# Reading an antibody interface with Cupin, substitution by substitution

The target, Cupin: MEELEFSERIEKPWGHELIWAKSCSGDGYVGKILFIKAGHRLSFQYHEEKEETILVKSGTLYLETEGFVDKPEKRKVIKLEPGKTFYIAPFYTHRFMAEENDVELIEVSTTQLEDVVRLEDDYGR

The starting antibody Fv, with heavy-chain and light-chain variable domains: VH: QVQLVQSGAEVKKPGSSVKVSCKASGGNFNIYIINWVRQAPGQGLEWMGGIIVRYGTTNYAQKFQGRVTITADKSTSTAYMELSSLRSEDTAVYYCARSFLTNPGHVPELDVWGQGTTVTVSS VL: QSVLTQPPSASGTPGQRVTISCSGSSSNIGRYTVNWYQQLPGTAPKLLIYDNDQRASGVPDRFSGSKSGTSASLAISGLQSEDEADYYCAASENINGTIVFGGGIKLTVL

This is the structural model for those sequences.
């Protein structure tokens, strides 16, 4: 894959994000690519308003969840190969993890980019 | 735990309407889909439609399109189903049931059900 | 008539394994997941199996689900008298989350 041209790059302790689409017209939408370094993982978190769908572009994503905050399930890890999608509703707990390989995710979401409740965080944020 | 409590039994005349309520407690109503399923005596389950509470978006089974209206009141955590132009074949138990928005390709999971509301349509 | 077809009845004896079928098409079971519901007499239905083969909370592991092509199956091993109930399969017909139930199957435990 050739390097993509994007308007906004955001560095993260686990890798980086590239925002490739953003519209505030009507309800709005955001498109991102997440680049997760092998051996790294995001926080275990949920959103109060933001909803998103991810598509695994490359690598194998491990998605950790305990289900919805008000219907907690036994914590589990879902393995997602390239081409798989996953919808993350508000209040659905999730963590994205990369193991042996770097992971690229395509994410589309609603516009609440600051809407994160971190339950567990490797990086002290 | 989340509970769904429905309004009481109704006896209605043909041609009238009925409105059944479904009150949620013990959870976050705003993130639910409230579905309505009916069951005529001795018959199977029949999905009528549902409402995504957060957005107010409704989806109705084609059989009921034009006769059913599903609404939700976030302030009281209550959903409603109104069925108009009642006929004797609308005699049934009407259930509400919760699901969540989920991945495309996944049928909604109706994991919490109300106790049911018997609606009898007779002259 | 439902687009999801189930036999009207099945029977078994305690300890037996019983398999309950649900037949659909490429536009429902062939494309979407299948859930199973149990309905005991006089009660509301209860979610038994979701996402084809996942047991709902509190459901014994003697219940299992599977899906192949346009058909789905619910298997009950070690059949018990309390398993006597109506069983419904359910699937969607579009991405907007419609639900279609099968016609239901009455399981009798002899």
């Amino acid at each position: 894959m050739e390097e993509l041209e994007f308007s906004e790059r955001i560095e993260k302790p686990w890798g980086h994000e590239l925002i490739w689409a953003k519209s505030c017209s009507g309800d709005g939408y955001v498109g991102k690519i997440l680049f997760i370094k092998a051996g790294h993982r995001l926080s275990f978190q949920y959103h109060e308003e933001k909803e998103e769908t991810i598509l695994v572009k490359s690598g194998t994503l491990y998605l950790e969840t305990e289900g919805f905050v008000d219907k907690p399930e036994k914590r589990k890890v879902i393995k997602l190969e390239p081409g798989k999608t996953f919808y993350i509703a508000p209040f659905y707990t999730h963590r994205f993890m990369a193991e042996e390989n770097d992971v690229e995710l395509i994410e589309v979401s609603t516009t609440q980019l600051e809407d994160v409740v971190r339950l567990e965080d490797d990086y002290g944020r | 735990q989340v509970q769904l409590v429905q309004s009481g039994a109704e006896v209605k005349k043909p041609g009238s309407s009925v409105k059944v309520s479904c009150k949620a407690s013990g959870g976050n109503f705003n993130i639910y889909i409230i579905n309505w399923v009916r069951q005529a005596p001795g018959q199977g389950l029949e999905w009528m439609g549902g409402i995504i509470v957060r957005y107010g978006t409704t989806n109705y089974a084609q059989k009921f399109q034009g006769r059913v209206t599903i609404t939700a009141d976030k302030s009281t955590s209550t959903a409603y189903m109104e069925l108009s132009s009642l006929r004797s074949e609308d005699t049934a138990v009407y259930y509400c049931a919760r699901s969540f928005l989920t991945n495309p390709g996944h049928v909604p999971e109706l994991d919490v059900w109300g106790q049911g509301t018997t609606v009898t349509v007779s002259s | 008539q439902s687009v999801l077809t189930q036999p009207p009845s099945a029977s078994g004896t305690p300890g037996q394994r019983v398999t309950i079928s649900c037949s659909g098409s490429s536009s429902n079971i062939g494309r979407y997941t299948v859930n199973w519901y149990q309905q005991l007499p006089g009660t509301a239905p209860k979610l038994l199996i979701y996402d084809n083969d996942q047991r709902a909370s509190g459901v014994p592991d003697r219940f299992s689900g599977s899906k192949s092509g346009t058909s789905a199956s619910l298997a009950i091993s070690g059949l018990q008298s309390e398993d006597e109930a109506d069983y419904y399969c359910a699937a969607s017909e579009n991405i907007n989350g419609t639900i279609v139930f099968g016609g239901g199957i009455k399981l009798t435990v002899l």

The site on Cupin combines a strand, T85 to Y87, with loops bearing aromatic residues (F68, F91) and charged ones (E51, D70, K71). Numbering runs sequentially along each chain, without an antibody numbering scheme.

The starting antibody meets this surface with its heavy-chain loops. In CDR-H1, N28 and Y32 hydrogen-bond to Cupin D70, while I31 rests against Cupin F68 and F91. In CDR-H2, R54 and Y55 hydrogen-bond to Cupin's E48 backbone and E51, respectively. CDR-H3 covers Cupin F68, K71 and the strand.

All structures and effects described here are a structural model's predictions, plausible but untested.

## Heavy-chain Y32H and N103V

What happens when Y32H is paired with N103V?

Prediction: This mutant is predicted to diminish binding sharply relative to the start, our first running best.

Heavy-chain Y32 hydrogen-bonds to Cupin D70, while heavy-chain N103 lies against Cupin F86 and Y87 and hydrogen-bonds to the Y87 backbone. Histidine has a shorter reach than tyrosine, and valine has no polar side-chain group. Either could matter, but the mutant cannot be placed reliably on the target.

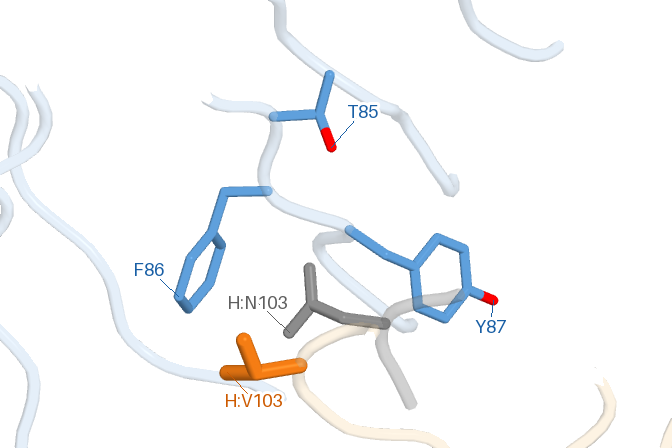
Heavy-chain N103V, with the old side chain in gray, the new one in orange, and Cupin T85, F86 and Y87 in blue. The close-ups each come from a single predicted structure, whose polar contacts are dashed; some don't hold up in repeat predictions, and the text doesn't count them.

## Heavy-chain R54A and N103I

How does the antibody fare with R54A and N103I?

Prediction: The pair is predicted to diminish binding.

Heavy-chain R54 reaches Cupin's E48 backbone and leans on its P90, contacts that alanine is probably too short to make. Isoleucine, meanwhile, removes the amide facing the strand. No dependable bound structure emerges, and the two effects cannot be separated.

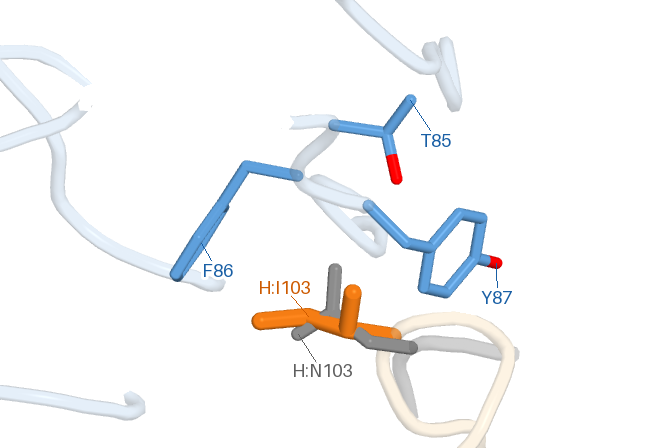
Heavy-chain N103I, overlaid on the earlier design's pose, beside Cupin T85, F86 and Y87.

## Heavy-chain R98Y and D111M

What if R98Y and D111M neutralize both sides of the CDR-H3 base?

Prediction: Binding is predicted to diminish greatly.

Heavy-chain D111 forms a salt bridge with Cupin K71, which heavy-chain R98 only grazes. Methionine cannot supply that charge pairing, and changing the base may also reshape the loop. Both ideas are inferences, since the mutant's placement is uncertain.

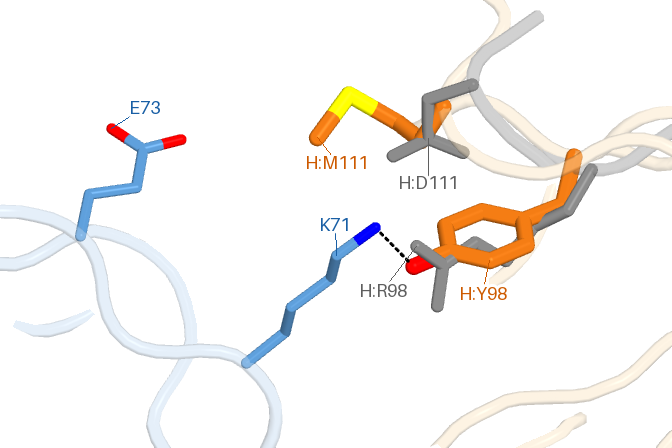
Heavy-chain D111M and R98Y with Cupin K71 and E73.

## Heavy-chain G27S and N103S

What do the serines of G27S and N103S do?

Prediction: Together they are predicted to diminish binding steeply.

Heavy-chain G27 makes only glancing contact with Cupin D70, but glycine may allow a backbone shape that suits CDR-H1. At heavy-chain 103, serine offers the strand less surface than asparagine. The model gives no trustworthy complex in which to check either explanation.

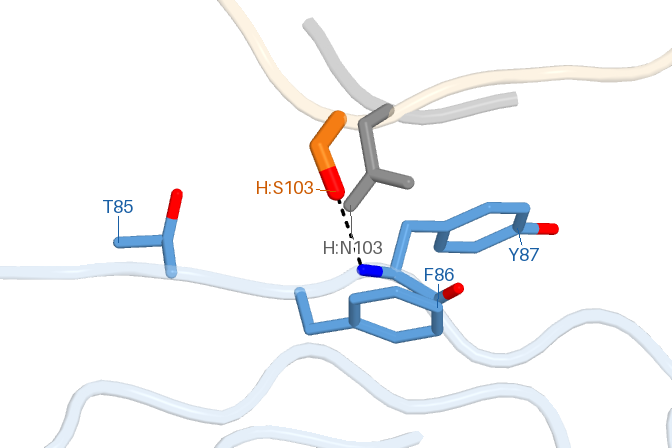
Heavy-chain N103S next to Cupin T85, F86 and Y87.

## Heavy-chain F100Y and N103V

How does N103V behave alongside F100Y?

Prediction: This combination is predicted to diminish binding.

Heavy-chain F100 nestles against Cupin F68 and K71. Tyrosine adds a hydroxyl that may be hard to accommodate there, although losing the heavy-chain N103 amide could explain the result alone. The new contacts are unresolved.

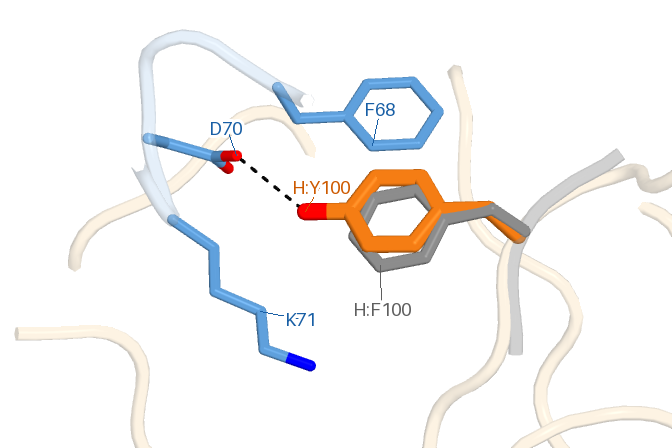
Heavy-chain F100Y among Cupin F68, D70 and K71.

## Light-chain Q54D

Does the negative charge of Q54D in CDR-L2 matter?

Prediction: The substitution is predicted to leave binding about the same.

Neither glutamine nor aspartate keeps a consistent contact with Cupin, so the charge probably has little to act on. The start remains the running best.

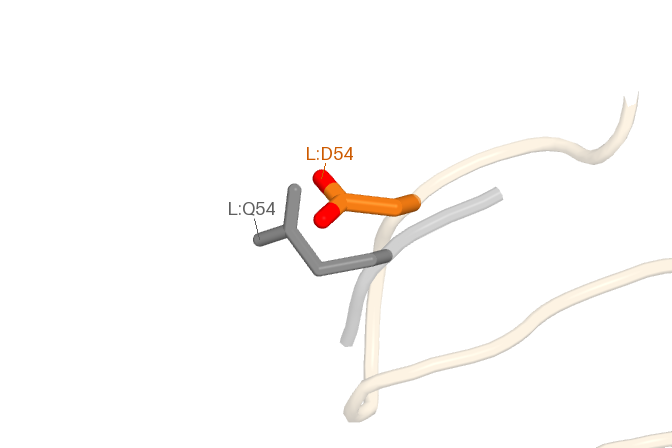
Light-chain Q54D, with no Cupin residue near enough to draw.

## Heavy-chain N103P

What does N103P do on its own?

Prediction: Proline here is predicted to diminish binding.

This time the effect belongs to heavy-chain 103 alone. Proline has neither a side-chain amide nor a backbone NH, and it restricts the loop's shape. It plausibly disrupts the hydrogen bond to the Cupin Y87 backbone, though the bound arrangement is unclear.

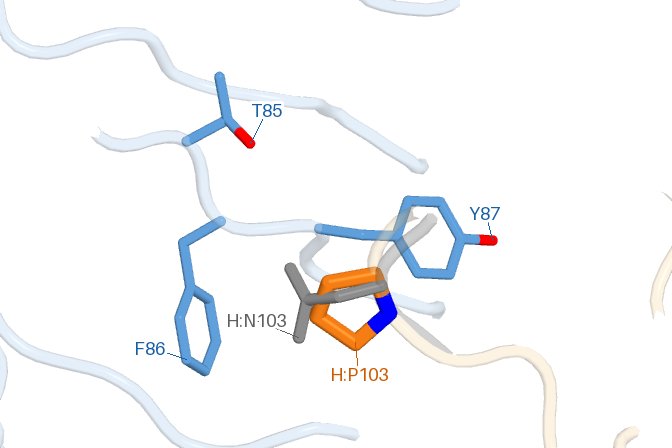
Heavy-chain N103P, superimposed on the earlier design's pose, with Cupin T85, F86 and Y87.

## Heavy-chain R54H and L101I

What follows from combining R54H with L101I?

Prediction: These substitutions are predicted to diminish binding severely.

Histidine may fall short of Cupin E48 and P90, which heavy-chain R54 reaches. Heavy-chain L101 sits against Cupin Y87, and isoleucine branches closer to the backbone, which could alter that fit. Without a reliable structure or separate mutants, neither can be singled out.

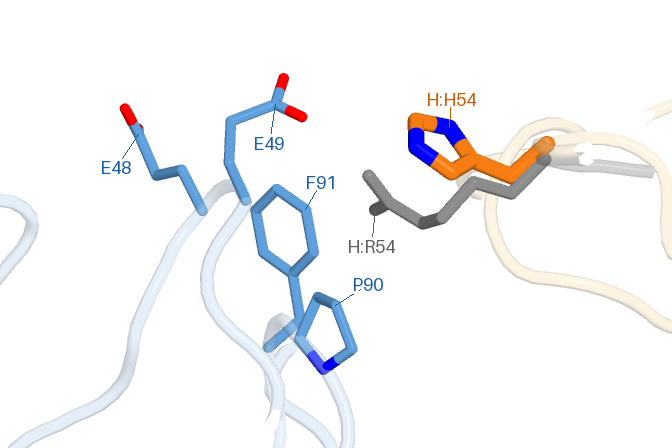
Heavy-chain R54H, laid onto the earlier design's pose, near Cupin E48, E49, P90 and F91.

## Heavy-chain N28H

How does CDR-H1 respond to N28H?

Prediction: Histidine is predicted to boost binding strongly, and this mutant becomes the running best.

Heavy-chain N28 holds Cupin D70 through a backbone hydrogen bond. Histidine keeps it, adds further hydrogen bonding to D70, and settles against Cupin D70 and F91. A flat, polar ring appears well suited to a spot where an acid neighbors an aromatic residue. N28H is carried forward.

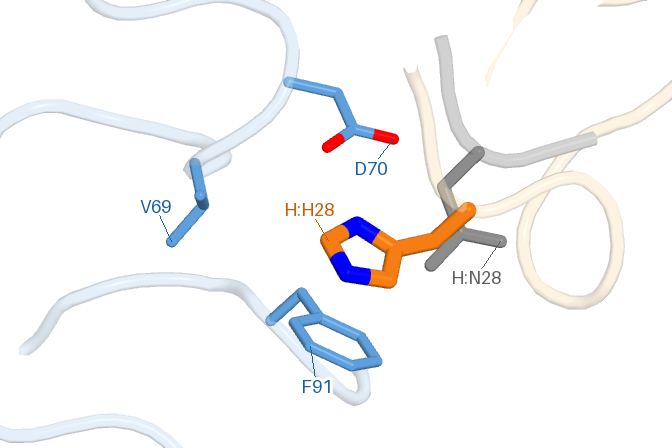
Heavy-chain N28H beside Cupin V69, D70 and F91.

## Heavy-chain N103F

What if N103F offers the strand an aromatic ring?

Prediction: Against the new running best, binding is predicted to diminish.

Phenylalanine still contacts Cupin Y87, but the hydrogen bond to that residue's backbone disappears. The strand carries aromatic side chains, yet its backbone seems to need a polar partner.

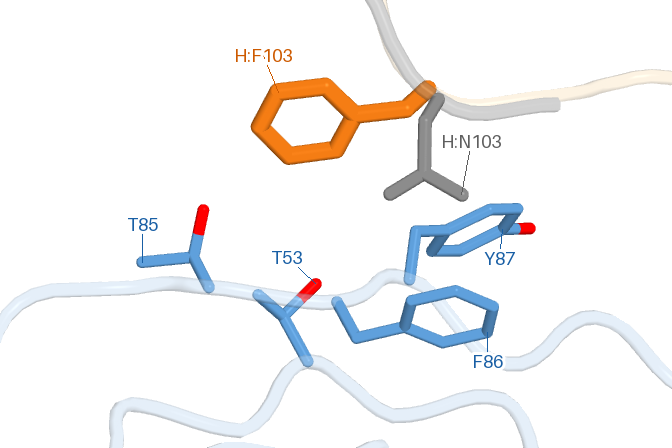
Heavy-chain N103F with Cupin T53, T85, F86 and Y87.

## Heavy-chain H28K and I31N

Where do H28K and I31N take the design?

Prediction: The mutant is predicted to diminish binding by a wide margin.

Heavy-chain H28 and I31 both touch Cupin F91, and H28 also hydrogen-bonds to Cupin D70. A flexible lysine and a polar asparagine probably give F91 a poorer surface to rest on, but the model settles on no convincing complex.

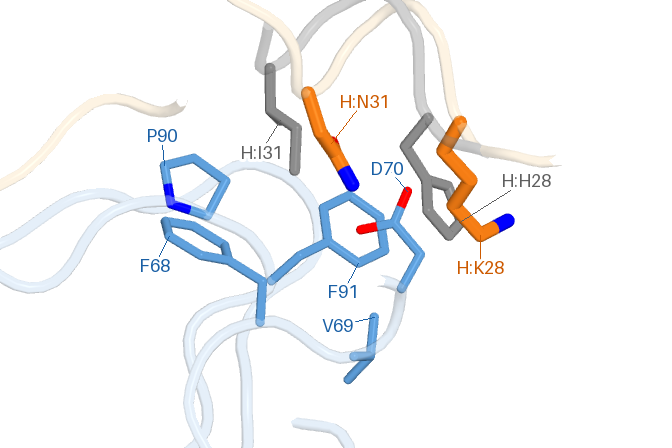
Heavy-chain H28K and I31N near Cupin F68, V69, D70, P90 and F91.

## Heavy-chain T102R and V107T

What is the effect of T102R with V107T in CDR-H3?

Prediction: The pair is predicted to boost binding, and both join N28H in the running best.

The local contacts do not explain the gain. Heavy-chain 102 only brushes Cupin F68 and Y87 before and after, and heavy-chain 107 has no lasting contact in either form. Elsewhere, light-chain Y50 comes to rest against Cupin E73, while heavy-chain D111 loses its salt bridge with Cupin K71. The interface may shift a little, but neither substitution can take individual credit.

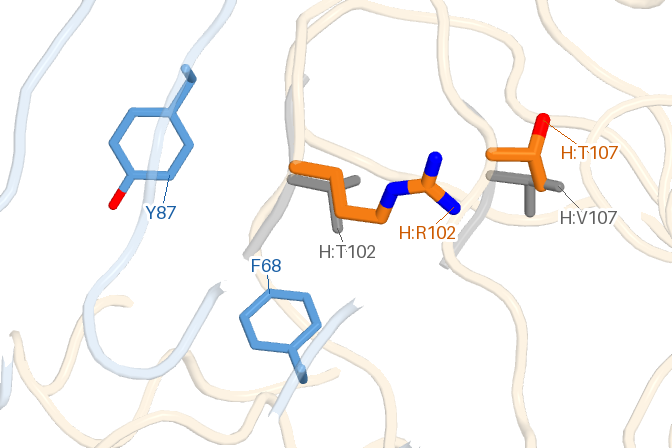
Heavy-chain T102R and V107T with Cupin F68 and Y87.

## Heavy-chain H28R and N103S

How do H28R and N103S compare with the running best?

Prediction: They are predicted to diminish binding.

Heavy-chain R28 keeps the backbone hydrogen bond to Cupin D70 and the contact with D70 and F91, and a salt bridge replaces histidine's additional hydrogen bond. Heavy-chain S103 still bonds to the Cupin Y87 backbone but no longer fits snugly against F86 and Y87. Heavy-chain R54 also loses a salt bridge to Cupin E51. The new charge pair apparently cannot offset these combined losses.

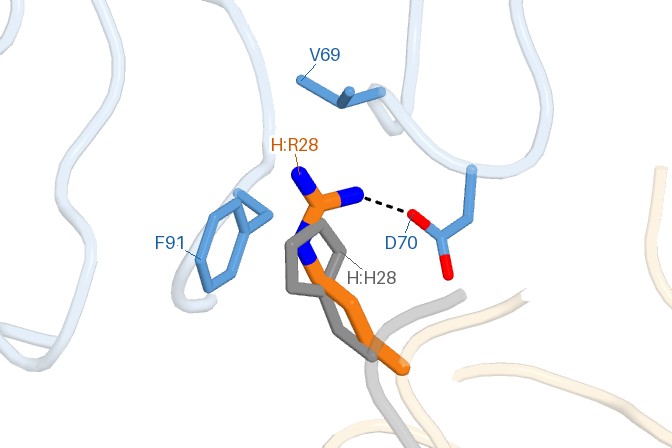
Heavy-chain H28R next to Cupin V69, D70 and F91.

## Heavy-chain E109Y

What happens when E109Y exchanges an acid for an aromatic ring?

Prediction: This single substitution is predicted to diminish binding sharply.

In the running best, heavy-chain E109 lies along Cupin K71 and forms a salt bridge with it, despite the like charge of nearby Cupin E73. Tyrosine makes no stable target contact. Around Cupin D70, heavy-chain H28 and Y32 lose contacts while heavy-chain V2 and R98 gain them, and heavy-chain N103 adds a hydrogen bond to the Cupin T85 backbone. Pairing with K71 seems worth more than relieving repulsion from E73.

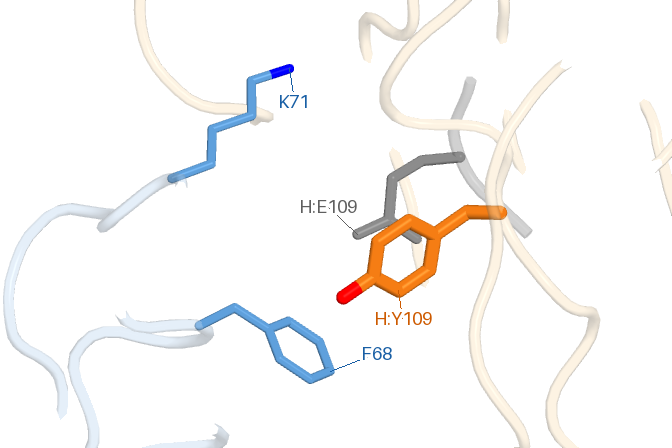
Heavy-chain E109Y with Cupin F68 and K71.

## Heavy-chain F100N

What if F100N puts a small amide in place of a ring?

Prediction: Binding is predicted to diminish greatly.

Heavy-chain F100 spans Cupin F68, D70 and K71, whereas asparagine reaches only F68. Heavy-chain E109 loses its salt bridge, and heavy-chain H28 and Y32 loosen their hold on D70. Heavy-chain V2, R98 and N103 gain the same contacts as in the previous mutant. The ring likely helps organize its neighbors as well as filling space.

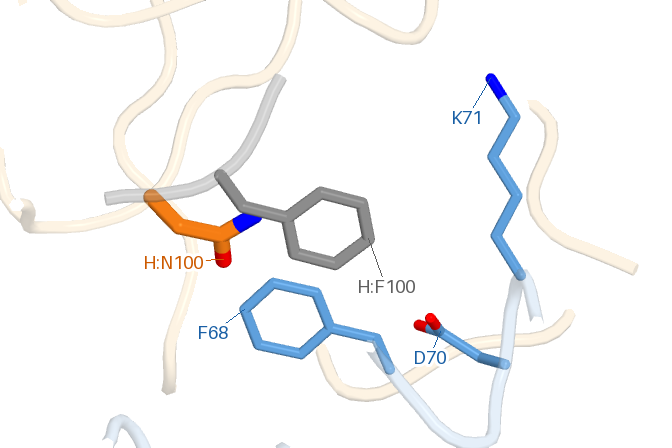
Heavy-chain F100N beside Cupin F68, D70 and K71.

## Heavy-chain H28F and I31F

How does CDR-H1 fare with the phenylalanines of H28F and I31F?

Prediction: Together they are predicted to diminish binding severely, leaving the running best unchanged.

Phenylalanine cannot reproduce the side-chain hydrogen bond from heavy-chain H28 to Cupin D70, and the added bulk may crowd Cupin F91, where heavy-chain I31 sits. This is tentative, as the mutant's position on Cupin is poorly defined.

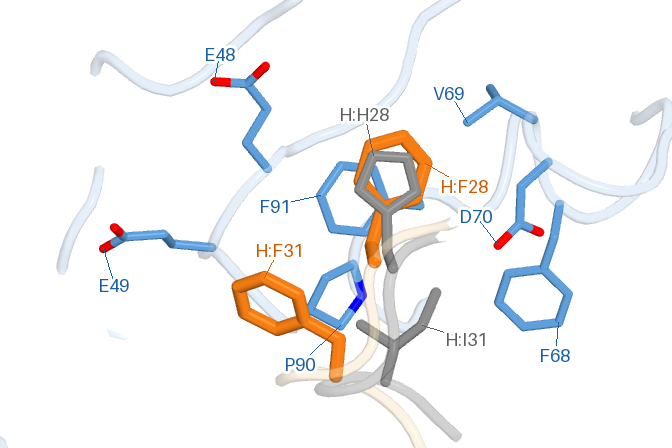
Heavy-chain H28F and I31F amid Cupin residues including F68, D70, P90 and F91.

## The overall best: heavy-chain N28H, T102R and V107T

The final sequence: VH: QVQLVQSGAEVKKPGSSVKVSCKASGGHFNIYIINWVRQAPGQGLEWMGGIIVRYGTTNYAQKFQGRVTITADKSTSTAYMELSSLRSEDTAVYYCARSFLRNPGHTPELDVWGQGTTVTVSS VL: QSVLTQPPSASGTPGQRVTISCSGSSSNIGRYTVNWYQQLPGTAPKLLIYDNDQRASGVPDRFSGSKSGTSASLAISGLQSEDEADYYCAASENINGTIVFGGGIKLTVL

These substitutions together are predicted to boost binding greatly over the start, and the interface is modelled with confidence.

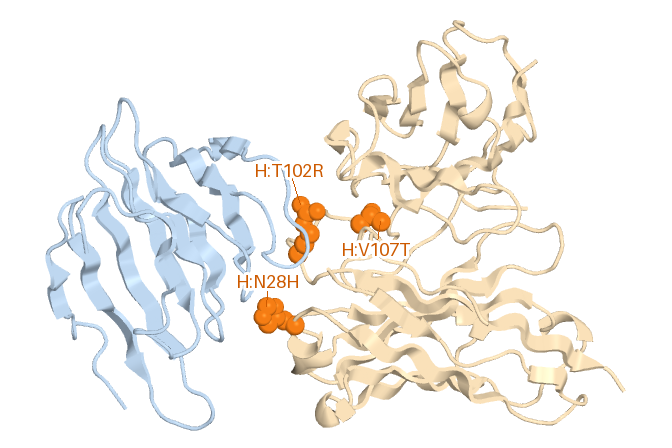
The whole final complex, with Cupin in pale blue, the antibody in pale orange and the side chains changed from the start as orange spheres.

## What Cupin wants from a binder

Around Cupin D70 and F91, the predictions favor a ring that can hydrogen-bond, specifically histidine at heavy-chain 28, accompanied by heavy-chain I31 and Y32. Around Cupin F68 and K71, they favor a nonpolar aromatic at heavy-chain 100 and an acid at heavy-chain 109. Along the strand they favor asparagine at heavy-chain 103, which combines close fit with a hydrogen bond to the target backbone, beside the nonpolar heavy-chain L101.

At the edges of the best design, heavy-chain R54 and Y55 supply polar partners for Cupin E51, and light-chain Y50 does the same for Cupin E73. Heavy-chain R102 and T107 are favored as a pair, for reasons the contacts leave open.

The clearest things to avoid in the heavy chain are proline or phenylalanine at 103, a small polar residue in place of F100, and trading the charge of E109 for a ring. Lysine, arginine and phenylalanine at heavy-chain 28 also appear in poorer mutants, though always with a second substitution that may bear some or all of the cost.